Designing a minibinder against an Intrasporangiaceae polyketide cyclase

The site on this polyketide cyclase from Intrasporangiaceae posed a problem of mixed chemistry. Leucine, valine and proline side chains in a helical stretch and nearby loops offered a greasy surface, with charged residues beside it. A binder had to cover the nonpolar part while accommodating those charges. All structures and effects described here were computed, with each outcome resting on a model's assessment of the interface rather than on an experiment.

Target sequence: MITSTSTSTAHIERLWSLVSDVGRWPEMLPTFTSVRALGPGVPGGPLELGSRFEVRQPALAKAVWTVTDCQPERRFTWVACSLGVATAATHEITTDGGGCRLELTLDWSGPLAPLVRRVYGARAARMLEVEANTFAHRAQSA

Starting binder, 74 residues: MSAEEFIEKIKEFLEKRMKENEDKSLDEKLEIFFEVYAEANEAIEDSGGSEEFKRLAEDFLFEIGKGLARRLKQ

This is the structural model for those sequences.
């Protein structure tokens, strides 16, 4: 399991508004090329359990992610499955002093998970670090 | 093109990449394996391929991946 944490002076509601707006992540994050909503829903609408997204990232295979847990202003988890590996990513926001903390986690399970961890572990750690810091910084802007 | 033709193209591509890199480490060969997987997904998209083509490609690459996983554990 890989974890990255960043703190922000922003209110939780502001940070959540960025983190939960998955369709706009390519505008915010250098680690995303495109995100397309696949299920019922309106672009910019609330993130909800069962939402599906087609995601493209630099040098990675296209993947479909499904939201499996969503607690507004607290956390969401989404899962992508391919090639005998389930990839689970959690985005969690908690209070921290006068601001908030974002914790991103990534976990691989399934028969080929050892291969993915071996090849992608270091890159995934760097990507999570960039994503956590980027969200935290953007949340501090108007 | 047929699903069989598509899978054969993936096999040929993987074999070519592995031959070009036969003196590389296990880690480098694992990276190539995942590159081939990513390229197969791109080819499915470009050809208008179905979810069935994706499933077949994943089944084939999963079997190869099991062999690599056994080598990693040894």
């Amino acid at each position: 399991m890989i974890t990255s944490t960043s703190t922000s002076t922003a209110h939780i509601e502001r940070l959540w508004s960025l983190v939960s707006d998955v369709g706009r992540w390519p505008e915010m994050l250098p680690t995303f090329t495109s995100v397309r909503a696949l299920g019922p829903g309106v672009p910019g609408g609330p993130l909800e359990l069962g939402s599906r997204f087609e995601v493209r990232q630099p040098a990675l295979a296209k993947a479909v992610w499904t939201v499996t847990d969503c607690q507004p202003e607290r956390r969401f988890t989404w899962v992508a499955c391919s090639l005998g590996v389930a990839t689970a990513a959690t985005h969690e926001i908690t209070t921290d002093g006068g601001g908030c903390r974002l914790e991103l986690t990534l976990d691989w399970s399934g028969p080929l998970a050892p291969l993915v961890r071996r090849v992608y572990g270091a890159r995934a750690a760097r990507m999570l670090e960039v994503e956590a810091n980027t969200f935290a910084h953007r949340a501090q802007s108007a | 093109m047929s699903a069989e033709e598509f899978i054969e193209k993936i096999k040929e591509f993987l074999e070519k990449r592995m031959k070009e890199n036969e003196d590389k480490s296990l880690d480098e060969k694992l990276e190539i394996f995942f590159e081939v997987y990513a390229e197969a997904n791109e080819a499915i998209e470009d050809s208008g391929g179905s979810e069935e083509f994706k499933r077949l490609a994943e089944d084939f690459l999963f079997e190869i991946g099991k062999g690599l996983a056994r080598r990693l554990k040894q």

The starting binder met the target with its second and third helices, facing the target's helical L112 to Y120 stretch and the loop around target L83. Each variant was made from, and compared with, the best design up to that point, called the parent. Residues belong to the binder unless marked as the target's.

1. I44V was predicted to stabilize the complex. Neither isoleucine nor the smaller valine at this helix 2 position made a steady contact with the target, so the contacts did not explain the gain. The variant became the parent.

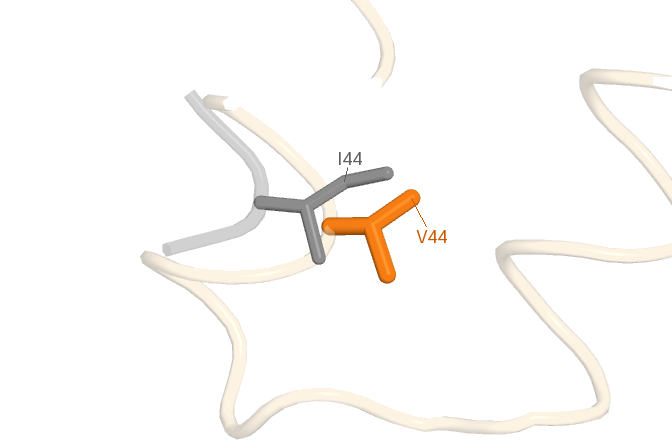
I44V, with no target residue near enough to draw; close-ups show the old side chain in gray, the new one in orange and target residues in blue. These views use one predicted model apiece and draw its polar contacts as dashes; the text counts only contacts that most of the models share.

2. With L30I, Y37H and A69I, predicted binding was stronger. In helix 2, I30 kept the leucine's contacts with target L115 and V119. Y37 had touched target A61 and L83 and hydrogen-bonded to target S82, whereas H37 lay against target L83 and hydrogen-bonded to its backbone. In helix 3, I69 reached target P114 as well as L115. Nearby, F33 shifted from target L83 to L112 and L115, and E42 lost its salt bridge to target R56. Fuller coverage of the nonpolar helix and the backbone bond may both have helped, though no change was tested alone. All three were carried forward.

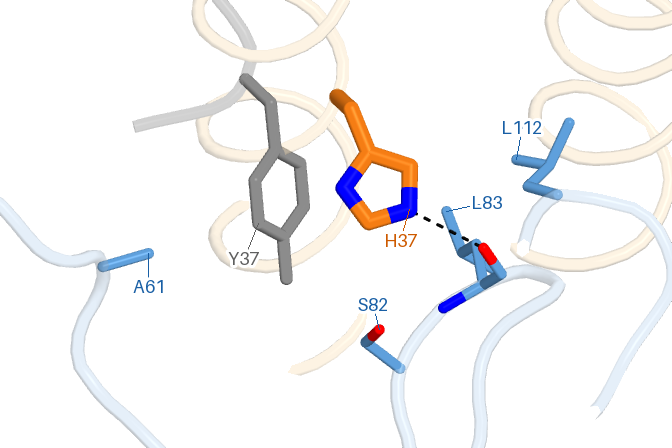
Y37H with target A61, S82, L83 and L112.

3. L61M and L72M, both in helix 3, left predicted binding about the same. L61 had rested on target L83, while M61 only grazed target L83 and L112. M72 extended the leucine's contact with target R118 to P114 and L115. A small loss and a small gain may have cancelled, and the parent was retained.

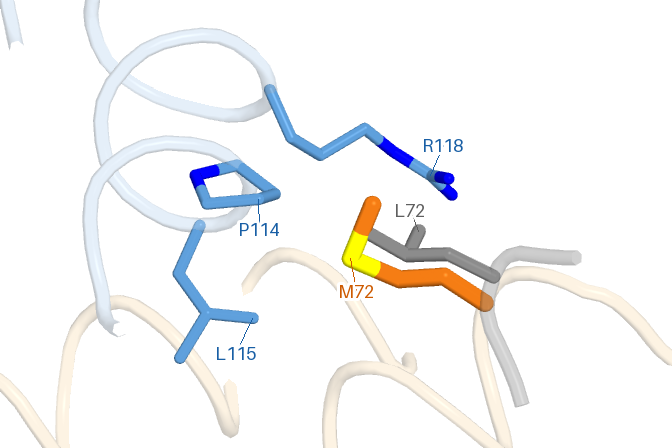
L72M with target P114, L115 and R118.

4. E45F had no clear effect on the predicted stability of the complex. The helix 2 glutamate had formed a salt bridge with target K62 but also sat near the like charge of target E54. Phenylalanine gave up both for contact with target V64, apparently an even trade. The change was not kept.

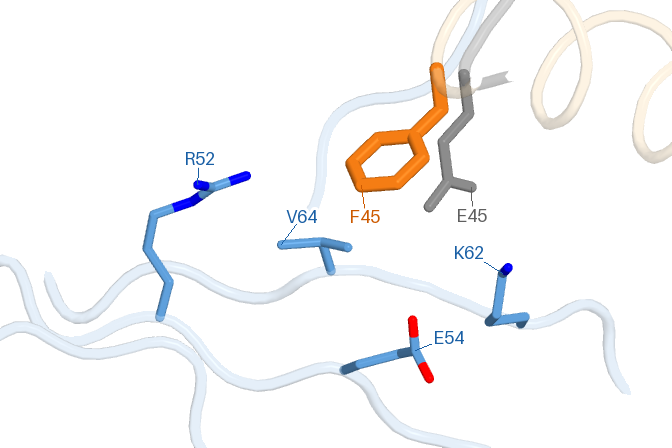
E45F with target R52, E54, K62 and V64.

5. A57G with G65A made little difference to predicted binding. Before and after these helix 3 changes, position 57 only brushed target L83, and position 65 only brushed target L112 and L115. A methyl group seemed to matter little at such marginal contacts, although K54 newly touched target L83. The parent stayed.

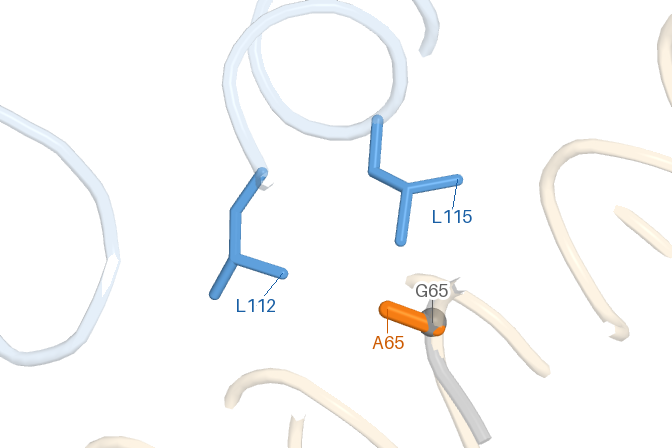
G65A with target L112 and L115.

6. For D27N, predicted binding was essentially unchanged. In helix 2, asparagine replaced the aspartate's salt bridge to target R118 with a hydrogen bond and packing, and it still touched target V119. The negative charge therefore appeared dispensable, but the change was not adopted.

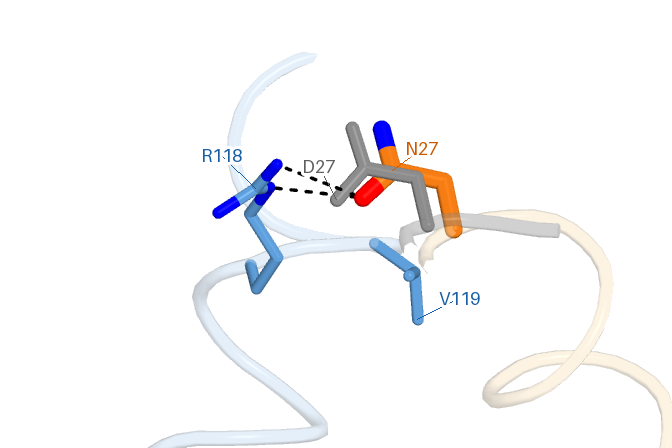
D27N with target R118 and V119.

7. F33L was predicted to destabilize the complex greatly. The helix 2 phenylalanine had lain against target L112 and L115, and with leucine the model could not place the binder with confidence. Since leucine is also nonpolar, the ring's reach or flat shape was probably what mattered. F33 was retained.

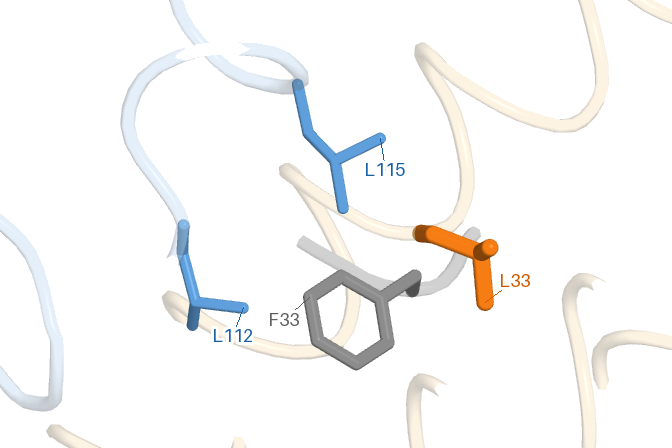
F33L, laid onto the parent's pose, with target L112 and L115.

8. Predicted binding was far weaker with D27N, E42P and L68R, and no reliable binding mode emerged. D27N alone had been tolerated, which pointed to the other changes. E42 had scarcely touched target K62, but proline could have disrupted helix 2. Arginine put a charge where L68, in helix 3, had covered target L115. Either could account for the result, and the variant was dropped.

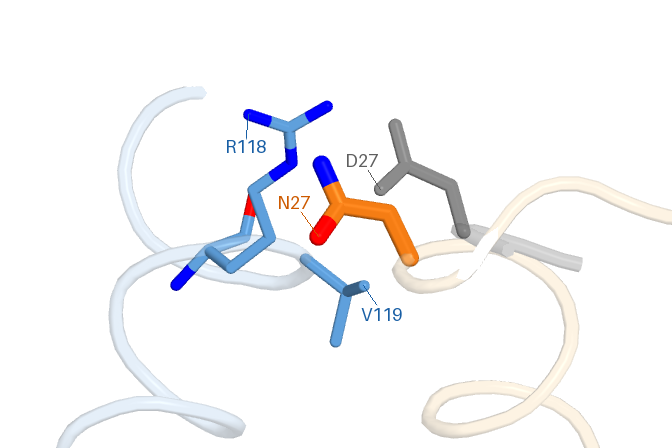
D27N, laid onto the parent's pose, with target R118 and V119.

9. D27P and A40I, in helix 2, were predicted to leave the complex about as stable as before. Proline touched target R118 without the salt bridge, and I40 lost the alanine's faint contact with target L83. F33 moved from target L112 and L115 to L83, H37 lost its backbone bond, and E31 gained a salt bridge to target R123. The rearrangements seemed to balance, and neither change was kept.

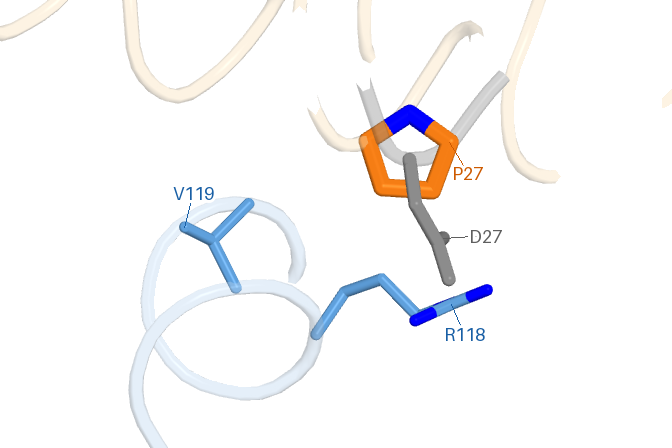
D27P with target R118 and V119.

10. The combination E42R, E58Q and L72A was predicted to destabilize the complex severely, and the binder's position became uncertain. Arginine placed a positive charge near target K62, glutamine neutralized a helix 3 residue lying on target L83, and alanine removed most of the side chain that had met target R118. Their effects could not be separated, and the parent stood.

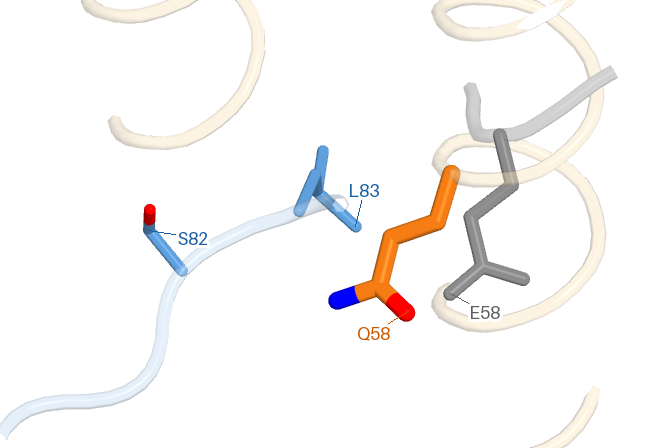
E58Q, laid onto the parent's pose, with target S82 and L83.

11. F33A with F62Q gave much weaker predicted binding and no dependable model of the complex. Alanine removed the ring from target L112 and L115. Glutamine put a polar group where F62, in helix 3, had spanned target L83, G84, P111 and L112. Given the F33L result, the loss of F33 might have sufficed. Both changes were discarded.

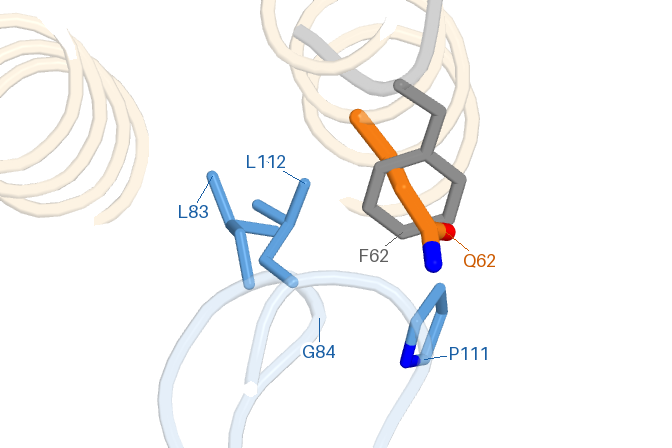
F62Q, laid onto the parent's pose, with target L83, G84, P111 and L112.

12. H37Y and F62I were predicted to destabilize the complex. Tyrosine still touched target L83 but hydrogen-bonded to target S82 in place of the L83 backbone. I62 kept target L83 and G84 while losing P111 and L112. N41 also lost its hold on target S82 and the L83 backbone, and F33 left target L115. Poorer hydrogen bonding to the loop was one plausible cause, though neither change was isolated. The parent was kept.

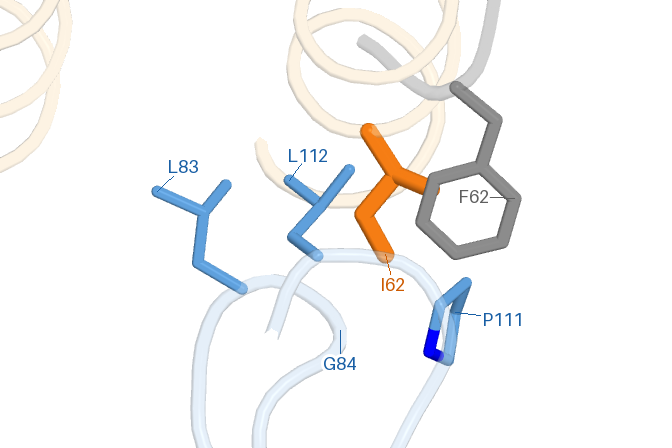
F62I with target L83, G84, P111 and L112.

13. With F34N and E58N, predicted binding fell sharply, and the model found no convincing placement. F34, in helix 2, had nestled against target L115, V116, V119 and Y120, a largely nonpolar patch that a small amide would cover poorly. That seemed the likelier cause, although the shorter N58 may also have lost contact with target L83. Neither was carried forward.

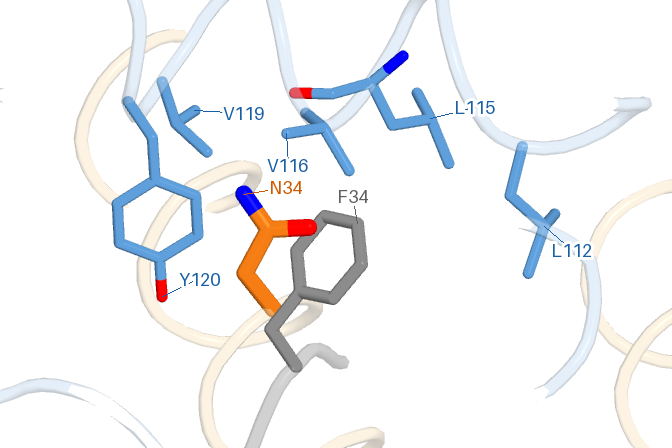
F34N, laid onto the parent's pose, with target L112, L115, V116, V119 and Y120.

14. E31F, E45Q and I69L together were predicted to destabilize the complex greatly, leaving no trustworthy pose. E31, in helix 2, had touched target V119, and I69 had covered target P114 and L115. Losing the charge at 45 had been tolerated in E45F, so the bulky ring at 31 or the altered branching at 69 looked more suspect. The variant was set aside.

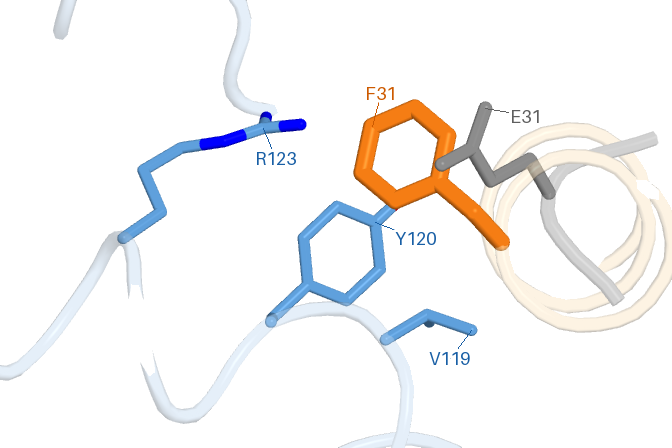
E31F, laid onto the parent's pose, with target V119, Y120 and R123.

15. F33I made predicted binding far weaker. As with leucine, the binder could no longer be placed reliably once the ring facing target L112 and L115 was gone. This second single change reinforced the inference that an aliphatic side chain could not fill the ring's role. F33 stayed.

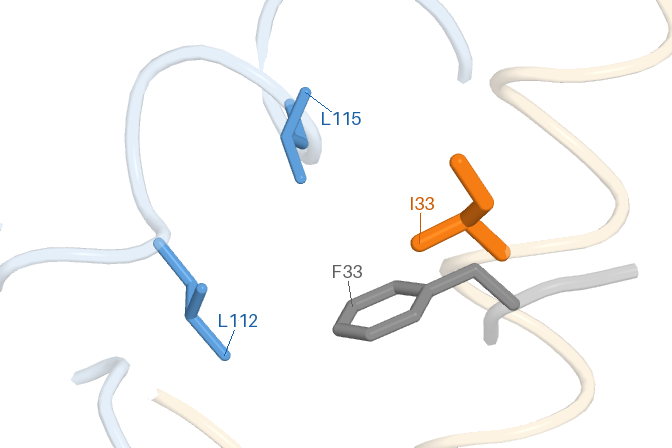
F33I, laid onto the parent's pose, with target L112 and L115.

16. I30V, F33P and L68K were predicted to destabilize the complex severely, with no well-defined binding mode. Valine shortened a side chain lying on target L115 and V119, proline removed the F33 ring and probably strained helix 2, and lysine brought a charge to target L115. The change at 33 could have been enough by itself. None was kept.

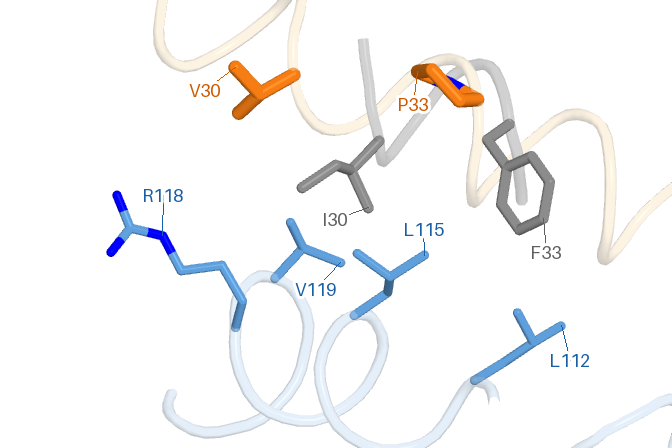
I30V and F33P, laid onto the parent's pose, with target L112, L115, R118 and V119.

17. F62V with L72M was predicted to stabilize the complex. Valine kept only target P111 from the phenylalanine's broad footprint, while M72 touched target L115 as well as R118. E58 newly lay against target G84 and hydrogen-bonded to its backbone, perhaps using room that the ring had vacated. Neither change could take sole credit: L72M had been neutral alongside L61M, and the similar F62I had fared worse alongside H37Y. The variant became the parent.

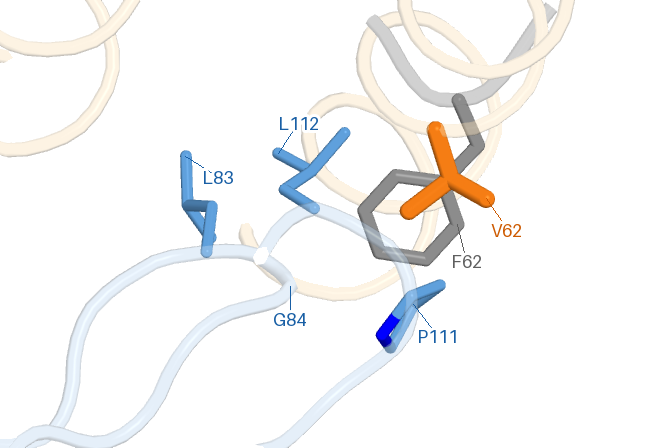
F62V with target L83, G84, P111 and L112.

18. Predicted binding was weaker with F34L, A38F and N41T, all in helix 2. L34 and T41 kept their predecessors' target partners, and F38 pressed on target A61 and S82, where alanine had only grazed A61. However, E58 lost its bond to the target G84 backbone, E45 its salt bridge to target K62, and D27 its contact with target V119. The added bulk at 38 may have nudged the binder, or leucine may have filled its patch less well. The parent was retained.

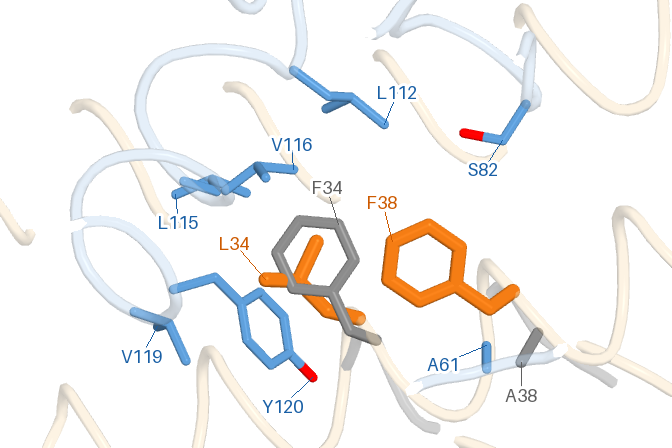
F34L and A38F with target A61, S82, L112, L115, V116, V119 and Y120.

19. E31I, A57W and I69L were predicted to destabilize the complex greatly. I31 still touched target V119 but gave up the glutamate's salt bridge to target R123. W57 found no steady target contact, and L69 kept target P114 and L115. Elsewhere, F33 left target L115, H37 lost its backbone bond to target L83, and N41 stopped packing against target S82. These losses suggested a shifted interface, although the responsible change was unclear. The variant was not kept.

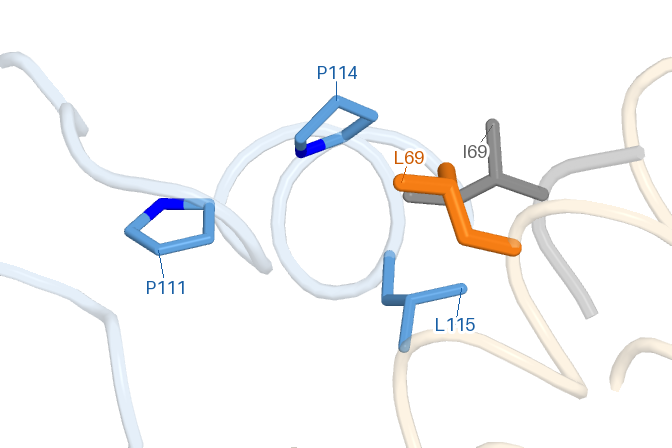
I69L with target P111, P114 and L115.

The best design overall was variant 17, which carried L30I, Y37H, I44V, F62V, A69I and L72M. Its interface was modelled with confidence, and its predicted binding was far stronger than that of the starting binder.

Final binder: MSAEEFIEKIKEFLEKRMKENEDKSLDEKIEIFFEVHAEANEAVEDSGGSEEFKRLAEDFLVEIGKGLIRRMKQ

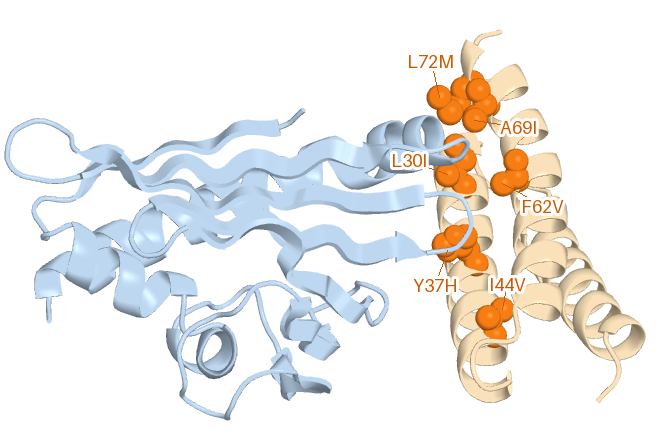
The whole final complex, with the target in pale blue, the binder in pale orange and side chains that differ from the start as orange spheres.

The predictions favored nonpolar coverage of the target's helical stretch, above all around target L115 and V119. The clearest preference was for phenylalanine at 33, where even leucine or isoleucine alone caused a large predicted loss. F34, I30, L68, I69 and M72 completed that surface, though they were tested only in combinations. At the target's L83 and G84 loop, the best model paired packing from L61 with backbone hydrogen bonds from H37, N41 and E58, while a small valine at 62 sufficed beside target P111.

At the edges, D27, E31, E42 and E45 paired with the target's arginines and lysine, but the charges at 27 and 45 could be traded without clear cost. The predictions argued most firmly against removing the ring at 33. More tentatively, since the evidence came from combined changes, they disfavored polar or charged side chains at 34 and 68, proline at 33 or 42, and a nonpolar residue at 31 together with leucine at 69.